Fourteen Substitution Problems on One Antibody–Antigen InterfaceTarget, Mth938-like domain-containing protein from Thermodesulfobacteriota: MAHIDDYSFGSMTIDGHAFHEDVTIVRGKAAGGWWRKSGHLAGIQDLKDVVAARPKVLVLGTGSSGLLQIDPALPGLLREQGIELIAQPTPQAVATFNRLAQQSLDVAGAFHLTC

Starting binder, an antibody Fv with each chain (VH, VL) numbered sequentially: VH: QVQLKQSGPGLVAPSQSLSITCTVSGFSLTRKPMSWVRQPPGKGLEWLGVINSRGEEFYNSALKSRLTISKDNSKSQVFLKMNSLQSEDTARYYCASLRHSRGYKDYWGQGTSVTVSA VL: DVLMTQSPLSLPVSLGDQASISCRSSQSLLQGEGYNNLEWYLQKPGQSPKLLIYKVSKRASGVPNRFSGSGSGTDFTLKISRVEAEDLGVYYCFQKLHLELTFGGGTKLEIK

Backbone model:
């Protein structure tokens, strides 16, 4: 079970490992290098590994100030796959992810770490 | 053992440019961000900016028009350039790795004293 | 910008005294579940700054237990239970949650 130890602007520590780039947590495994086709917009095409894992919930961190935009179609497309989307500014998304993971909910995370 | 070693000029004329090099050993610049911080004599610390592992740059907004942070990953060097120096830019300039790894350890260069004299 | 305001600016003490330093942020540093992005640094005379406290209350490696941090949201306190000569210097609070990253103005701990 993955745990986010801390978040600062541009940095996140997950299970004791520091990441200094956008990061995903899928099936309890953190990976850096989360890349989006449009750097300021998250769409379904940016979440293929998440969709393939079929979590019950995706927690999406929209950046330190919440400036990452969400494709308006994304919640519906995820729902078609059985996935509930929770999108929040990354500081709040950290707390939401940890709470859901601690409750043993099948949760994935995708986190934008800068603006 | 992590070491941040700084080099650069000590005395600079007004309106000139400042260039400082921070040479890093003990970790890779492809894995960690690097920050610059300055301290005018007798005054507090001021964060100047950061360059992350991917080369993205973020700056103190009041100084952004005069600052450039860059790096050379192959030489393990981070650079600070500041243009149009004024007397209030007289300060000790530090490069730093402001924690983000296990154990929450920070690393600081020894600082470069820069005097802008009239 | 997140403004970090420290008080007092100067704190004269006798060795063995308790010292208390305040830091106030213009925006909340709380990240839910009680986590706050607040650090304390000590700069001893002639030295580079060094991390003292992270996550409000966690001591960095090698920091004696006479140092304690507390607070939440916008109000934070650093306490030194029995000041020793090696504790003299300037203390800075620091936040890394919001761009741009900001230090407090500093508190100089010095002998009366």
């Amino acid at each position: 079970m993955a745990h986010i130890d801390d978040y600062s602007f541009g940095s996140m520590t997950i299970d004791g490992h520091a990441f200094h780039e956008d990061v995903t947590i899928v099936r309890g495994k953190a990976a850096g290098g989360w890349w989006r086709k449009s750097g300021h917009l998250a769409g379904i095409q940016d979440l293929k590994d998440v969709v393939a894992a079929r979590p019950k919930v995706l927690v999406l961190g929209t950046g330190s100030s919440g400036l990452l935009q969400i494709d308006p179609a994304l919640p519906g497309l995820l729902r078609e796959q059985g996935i509930e989307l929770i999108a929040q500014p990354t500081p709040q998304a950290v707390a939401t992810f940890n709470r859901l993971a601690q409750q043993s909910l099948d949760v994935a995370g995708a986190f934008h770490l800068t603006c | 053992q992590v070491q941040l070693k700084q080099s650069g000029p000590g005395l600079v004329a007004p309106s000139q440019s400042l260039s400082i090099t921070c040479t890093v050993s003990g970790f890779s610049l492809t894995r960690k961000p690097m920050s610059w911080v300055r301290q005018p004599p007798g005054k507090g610390l001021e964060w100047l900016g950061v360059i992350n592992s991917r080369g993205e740059e973020f700056y103190n907004s009041a100084l952004k028009s005069r600052l450039t942070i860059s790096k050379d990953n192959s030489k393990s060097q981070v650079f600070l350039k500041m243009n149009s120096l004024q007397s209030e830019d007289t300060a000790r300039y530090y490069c730093a790795s402001l924690r983000h790894s296990r154990g929450y350890k920070d690393y600081w260069g020894q600082g470069t004293s820069v005097t802008v004299s009239a | 910008d997140v403004l970090m305001t420290q008080s007092p600016l100067s704190l004269p003490v006798s060795l063995g005294d308790q010292a208390s330093i305040s830091c106030r942020s213009s925006q909340s540093l709380l990240q839910g579940e009680g986590y706050n992005n607040l650090e304390w640094y000590l700069q001893k005379p002639g030295q580079s700054p060094k991390l003292l406290i992270y996550k409000v209350s966690k001591r960095a490696s090698g920091v004696p237990n006479r140092f304690s941090g507390s607070g939440s949201g916008t109000d934070f306190t650093l306490k030194i239970s029995r000041v020793e000569a090696e504790d003299l210097g300037v203390y800075y609070c620091f936040q890394k949650l919001h761009l741009e990253l900001t230090f407090g103005g500093g508190t100089k701990l010095e002998i009366k």

The structures and binding effects given here are all computed; they are plausible, but they are predictions, not measurements.

1. Problem: Leu99 of VL sits in CDR-L3, where its side chain packs against Phe9 of the target. The first step shortens it to valine, L99V. Is this a neutral change as far as binding goes?
Solution: No, it is predicted to be strongly detrimental, and the starting design remains the running best. The model does not place Val99 with confidence, so its contacts can't be read. A likely reason is that the smaller side chain fills less of the space beside the Phe9 ring.

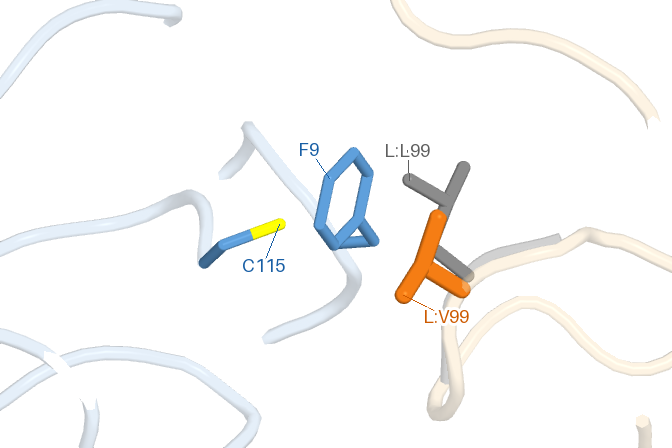
Close-up of VL L99V, with the old side chain in gray, the new one in orange, and target residues Phe9 and Cys115 in blue. These views use one predicted model apiece and draw its polar contacts as dashes; the discussion ignores those that don't recur across predictions.

2. Problem: Asn52 of VH, in CDR-H2, makes only slight contact with the target's His20. The substitution is N52F, a small polar side chain replaced by a large aromatic one. Is binding to the target enhanced by the variant?
Solution: Yes, the predicted binding is enhanced, and N52F is carried forward into the new running best. Phe52 now lies against target Phe9 and Gly10. Elsewhere, Asn37 of VL loses its hydrogen bond to Ser8. The gain probably reflects new hydrophobic contact with Phe9, which outweighs that loss.

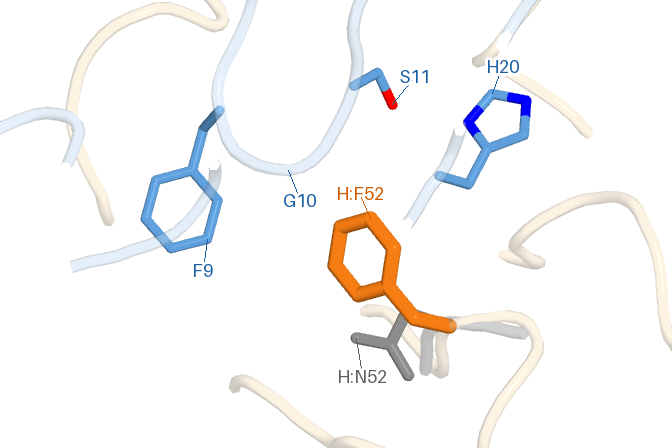
Close-up of VH N52F, with target residues Phe9, Gly10, Ser11 and His20.

3. Problem: This step makes two substitutions, both in CDR3 loops: R99V in VH and K96R in VL. Arg99 packs against the target's His20. Lys96 packs against Ser8 and pairs with Phe9 backbone to backbone. Is the double variant predicted to bind the target more strongly?
Solution: No, it appears comparable, and the running best stays as it was. Val99 still rests on His20. Arg96 keeps both of Lys96's contacts and adds a hydrogen bond to Ser8, while Leu97 of VL gains a backbone hydrogen bond to Ser64. Largely preserved contacts fit a flat result, though opposing effects of the two changes could also cancel.

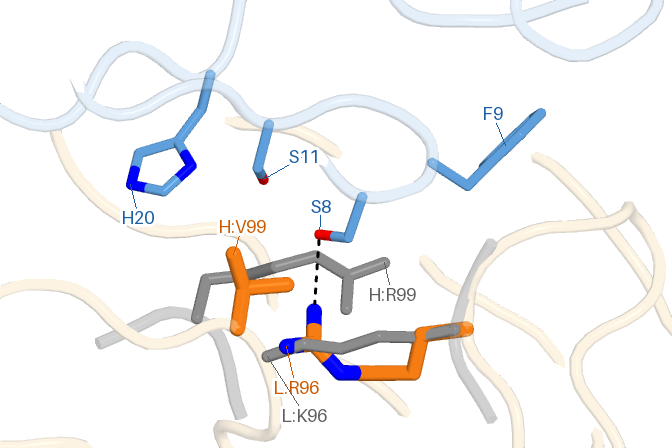
Close-up of VL K96R and VH R99V, with target residues Ser8, Phe9, Ser11 and His20.

4. Problem: Position 99 of VH is changed again, this time by R99Y, together with Y35F in CDR-L1 of VL. Arg99 packs against His20, and Tyr35 has no steady contact with the target. What is the effect of the pair on binding?
Solution: Positive, by prediction, and both substitutions join the running best. Tyr99 packs against target Phe9 and Ser11, and its side chain hydrogen-bonds to the backbone of Phe9. Phe35 now packs against Asp5 and Val94. An aromatic residue beside Phe9 is a plausible source of the gain, but the two changes came together and the credit can't be divided.

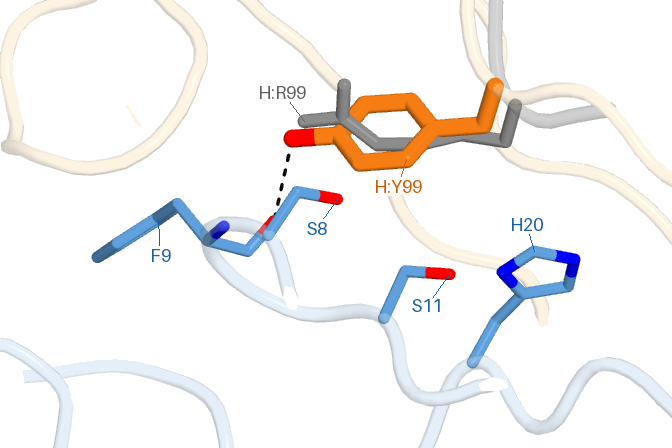
Close-up of VH R99Y, with target residues Ser8, Phe9, Ser11 and His20.

5. Problem: Arg54 of VH, in CDR-H2, packs against the target's Glu21 and forms a salt bridge with it. The substitution is R54Y. Does it reduce the binder's affinity for the target?
Solution: Yes, the predicted affinity is reduced, and Arg54 stays in the running best. Tyr54 still packs against Glu21 and hydrogen-bonds to it, but tyrosine is uncharged, so the salt bridge is gone. Losing that charge pairing with an acidic residue is the likely reason.

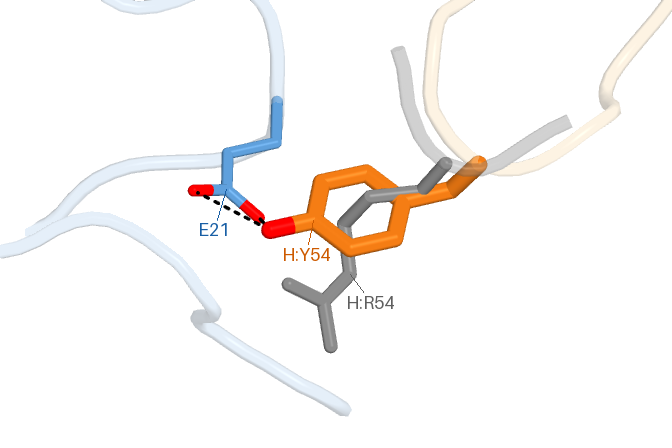
Close-up of VH R54Y, with target residue Glu21.

6. Problem: Leu99 of VL, packed against target Phe9, is now replaced by a charged residue, L99D. Is this substitution neutral for binding?
Solution: No, it is predicted to be detrimental, and the running best keeps Leu99. Asp99 still touches Phe9, but the surroundings shift: Tyr99 of VH loses its contacts with Phe9 and Ser11, while Phe52 and Glu56 of VH pick up contacts with Thr114. A negative charge is probably a poor partner for the greasy ring of Phe9.

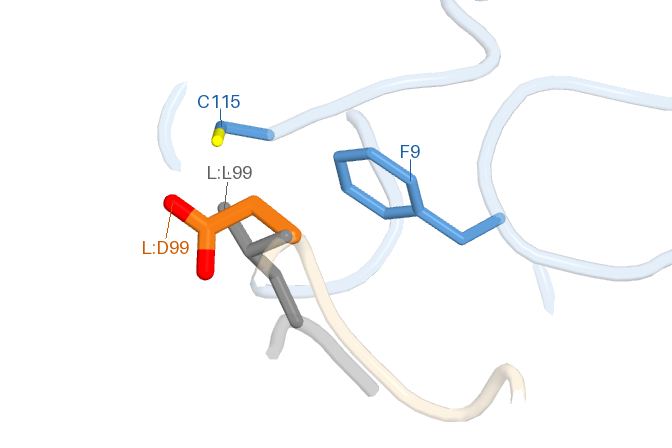
Close-up of VL L99D, with target residues Phe9 and Cys115.

7. Problem: Two residues at the margin of the interface change together. Arg102 of VH, in CDR-H3, lies close to Gly16 and His17 of the target with little real contact, and Gly32 of VL, in CDR-L1, does the same near Pro91 and Ala95. The substitutions are R102K and G32D. Is binding enhanced by the double variant?
Solution: No, it is essentially unaltered by prediction, and neither change is carried forward. Lys102 has no steady contact, and Asp32 only grazes Gln92 and Ala95. Some neighbors rearrange: Phe52 and Glu56 of VH gain contacts with Thr114, while Gln31, Lys55 and Lys96 of VL each lose one contact. The small role of both original side chains fits the result.

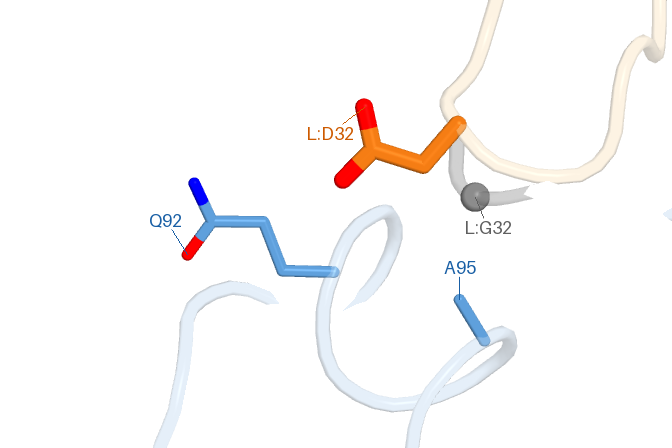
Close-up of VL G32D, with target residues Gln92 and Ala95.

8. Problem: Phe58 of VH, in CDR-H2, packs against Phe9, Thr114 and Cys115 of the target. The substitution F58K replaces its ring with a flexible, positively charged chain. Is the variant predicted to bind the target more strongly?
Solution: No, it appears to bind much more weakly, and Phe58 stays. Lys58 keeps contact with Phe9 but loses Thr114 and Cys115, though Glu56 of VH now touches Thr114. In VL, Phe35 loses its packing on Val94 and Asn37 its packing on Ser8. The likely reason is that a charged chain can't replace the hydrophobic surface of phenylalanine here.

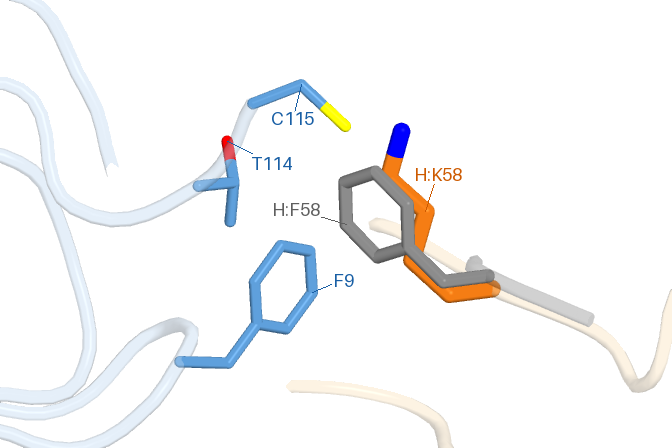
Close-up of VH F58K, with target residues Phe9, Thr114 and Cys115.

9. Problem: This step pairs Y104R in CDR-H3 of VH with Q31I in CDR-L1 of VL. Tyr104 makes only glancing contact with the target's Asp6. Gln31 packs against Tyr7 and Pro91, and its side chain hydrogen-bonds to the backbone of Tyr7. What is the effect on binding?
Solution: Positive, by prediction, and both substitutions enter the running best. Arg104 has no steady contact. Ile31 gives up the hydrogen bond and packs against Tyr7 and Val94. Nearby in VL, Phe35 gains packing on Asp6, and Asn37 trades its packing on Ser8 for a hydrogen bond. Hydrophobic contact by Ile31 may explain the gain, but the pair was not tested apart.

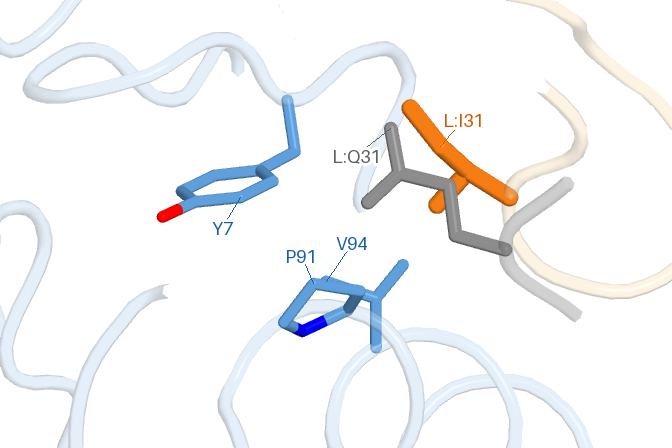
Close-up of VL Q31I, with target residues Tyr7, Pro91 and Val94.

10. Problem: Tyr99 of VH packs against Ser8, Phe9, Ser11 and His20 of the target, and its side chain hydrogen-bonds to the backbone of Phe9. The substitution is Y99K. Does it reduce the binder's affinity for the target?
Solution: Yes, the predicted affinity is reduced, and Tyr99 is kept. Lys99 retains the hydrogen bond to the Phe9 backbone, adds one to Ser8, and still packs against Ser11 and His20, but it no longer packs against Phe9. Asn37 of VL also loses its hydrogen bond to Ser8. The missing aromatic contact with Phe9 is the likely cost.

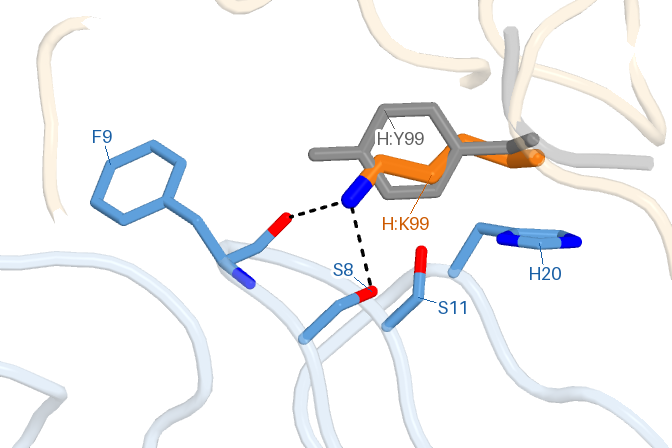
Close-up of VH Y99K, with target residues Ser8, Phe9, Ser11 and His20.

11. Problem: E56T in CDR-H2 of VH is combined with K96H in CDR-L3 of VL. Glu56 lies near Thr114 with only slight contact. Lys96 packs against Ser8 and pairs with Phe9 through the backbone. Is this a neutral change for binding?
Solution: No, it is predicted to be detrimental, and neither substitution is kept. Thr56 has no steady contact, while His96 retains both of Lys96's contacts. Asn37 of VL swaps its hydrogen bond to Ser8 for packing. These contacts don't clearly explain the drop, nor do they show which substitution causes it.

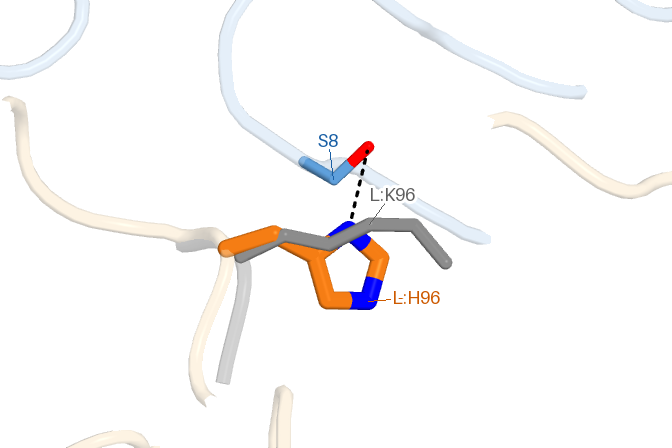
Close-up of VL K96H, with target residue Ser8.

12. Problem: R54Y in VH returns, now joined by L97M in CDR-L3 of VL. Arg54 packs against Glu21 and forms a salt bridge with it, and Leu97 packs against Tyr7. Is binding enhanced by the double variant?
Solution: No, it is predicted to be diminished, and the running best is unchanged. Tyr54 packs against His20 and Glu21 without the salt bridge. Met97 moves from Tyr7 to Pro91, and Leu101 of VL now packs against Phe9. R54Y alone also gave a weaker prediction in step 5, so the lost charge pairing probably contributes; the share due to L97M is unknown.

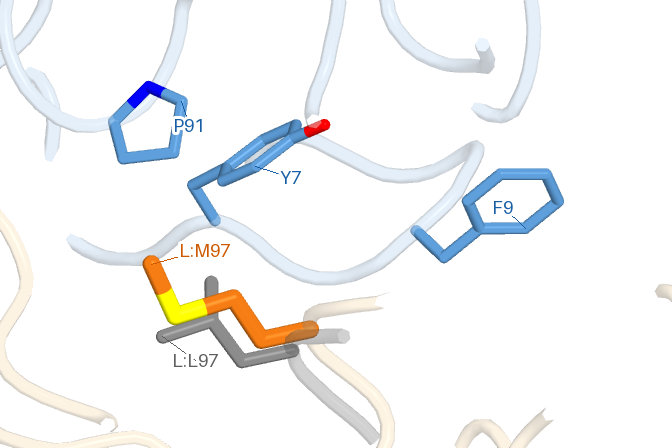
Close-up of VL L97M, with target residues Tyr7, Phe9 and Pro91.

13. Problem: F52Y in VH adds a hydroxyl to a ring that packs against Phe9 and Gly10. With it comes L101Q in CDR-L3 of VL, where Leu101 only brushes Phe9. Is the variant predicted to bind the target more strongly?
Solution: No, it appears to bind much more weakly, and both original residues stay. Tyr52 keeps the packing and adds a side-chain hydrogen bond to the Phe9 backbone, while Gln101 still only brushes Phe9. However, Tyr99 of VH loses both its packing on Phe9 and its hydrogen bond there. That loss may outweigh the new bond, but the two substitutions can't be separated.

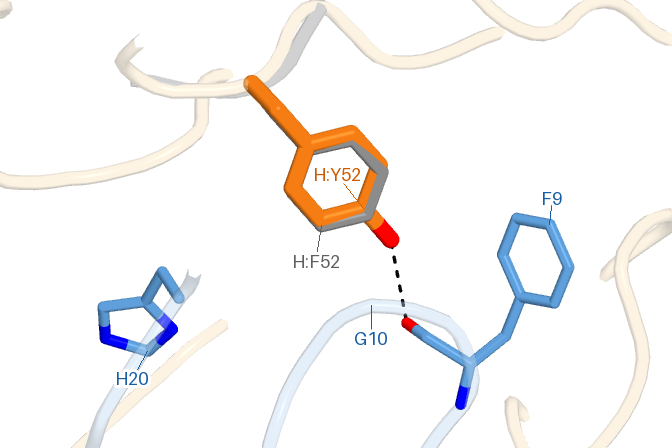
Close-up of VH F52Y, with target residues Phe9, Gly10 and His20.

14. Problem: Ser101 of VH, in CDR-H3, has no steady contact with the target. The substitution S101A removes its hydroxyl. What is the effect on binding?
Solution: Neutral, by prediction, and the running best stays as it was. Ala101 has no steady contact either, so a flat result is unsurprising.

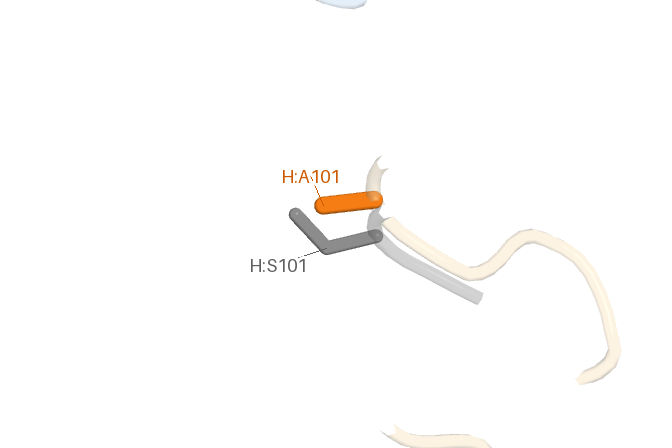
Close-up of VH S101A, with no target residue close enough to be drawn.

The overall best is therefore the design from step 9. It carries N52F, R99Y and Y104R in VH, and Y35F and Q31I in VL, and is predicted to bind far better than the starting design.

Final binder, VH and VL: VH: QVQLKQSGPGLVAPSQSLSITCTVSGFSLTRKPMSWVRQPPGKGLEWLGVIFSRGEEFYNSALKSRLTISKDNSKSQVFLKMNSLQSEDTARYYCASLYHSRGRKDYWGQGTSVTVSA VL: DVLMTQSPLSLPVSLGDQASISCRSSQSLLIGEGFNNLEWYLQKPGQSPKLLIYKVSKRASGVPNRFSGSGSGTDFTLKISRVEAEDLGVYYCFQKLHLELTFGGGTKLEIK

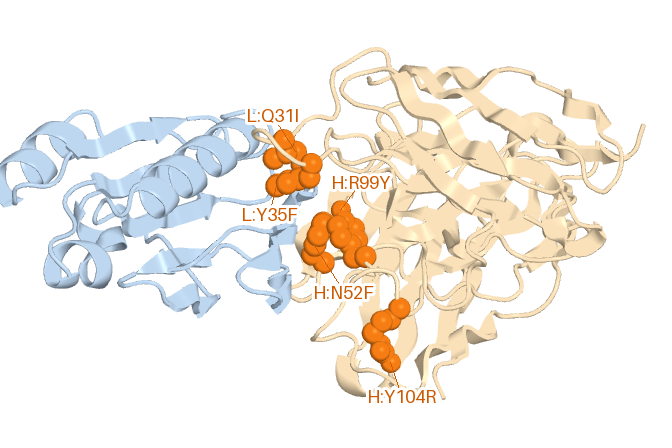
The whole final complex, with the target in pale blue, the binder in pale orange, and the side chains that differ from the start as orange spheres.

What this target wants from a binder

The predictions favor a hydrophobic, largely aromatic surface around the target's Phe9. VH position 58 needs phenylalanine, since lysine costs a great deal, and VL position 99 needs leucine, since both valine and aspartate do worse. At VH 52, phenylalanine improves on asparagine; tyrosine fares badly there, though only alongside L101Q. At VH 99, tyrosine is favored over lysine, and its advantage over arginine was seen only together with Y35F.

Beside this patch, Glu21 calls for a positive charge: arginine at VH 54 beats tyrosine. Near Tyr7 and Val94, isoleucine at VL 31 and phenylalanine at VL 35 look favorable, each with the doubt that it arrived with a partner. Lysine at VL 96 is a sound choice, and arginine appears tolerated. In VL, Asn37 and Lys55 supply polar contacts to the strand from Asp5 to Ser8, but neither was varied.

What to avoid is charge in place of the hydrophobic residues facing Phe9, and the loss of the positive charge facing Glu21. An added hydrogen bond is no guarantee of a gain if packing on Phe9 is lost. Positions with little or no contact, such as VH 101, offer little to win.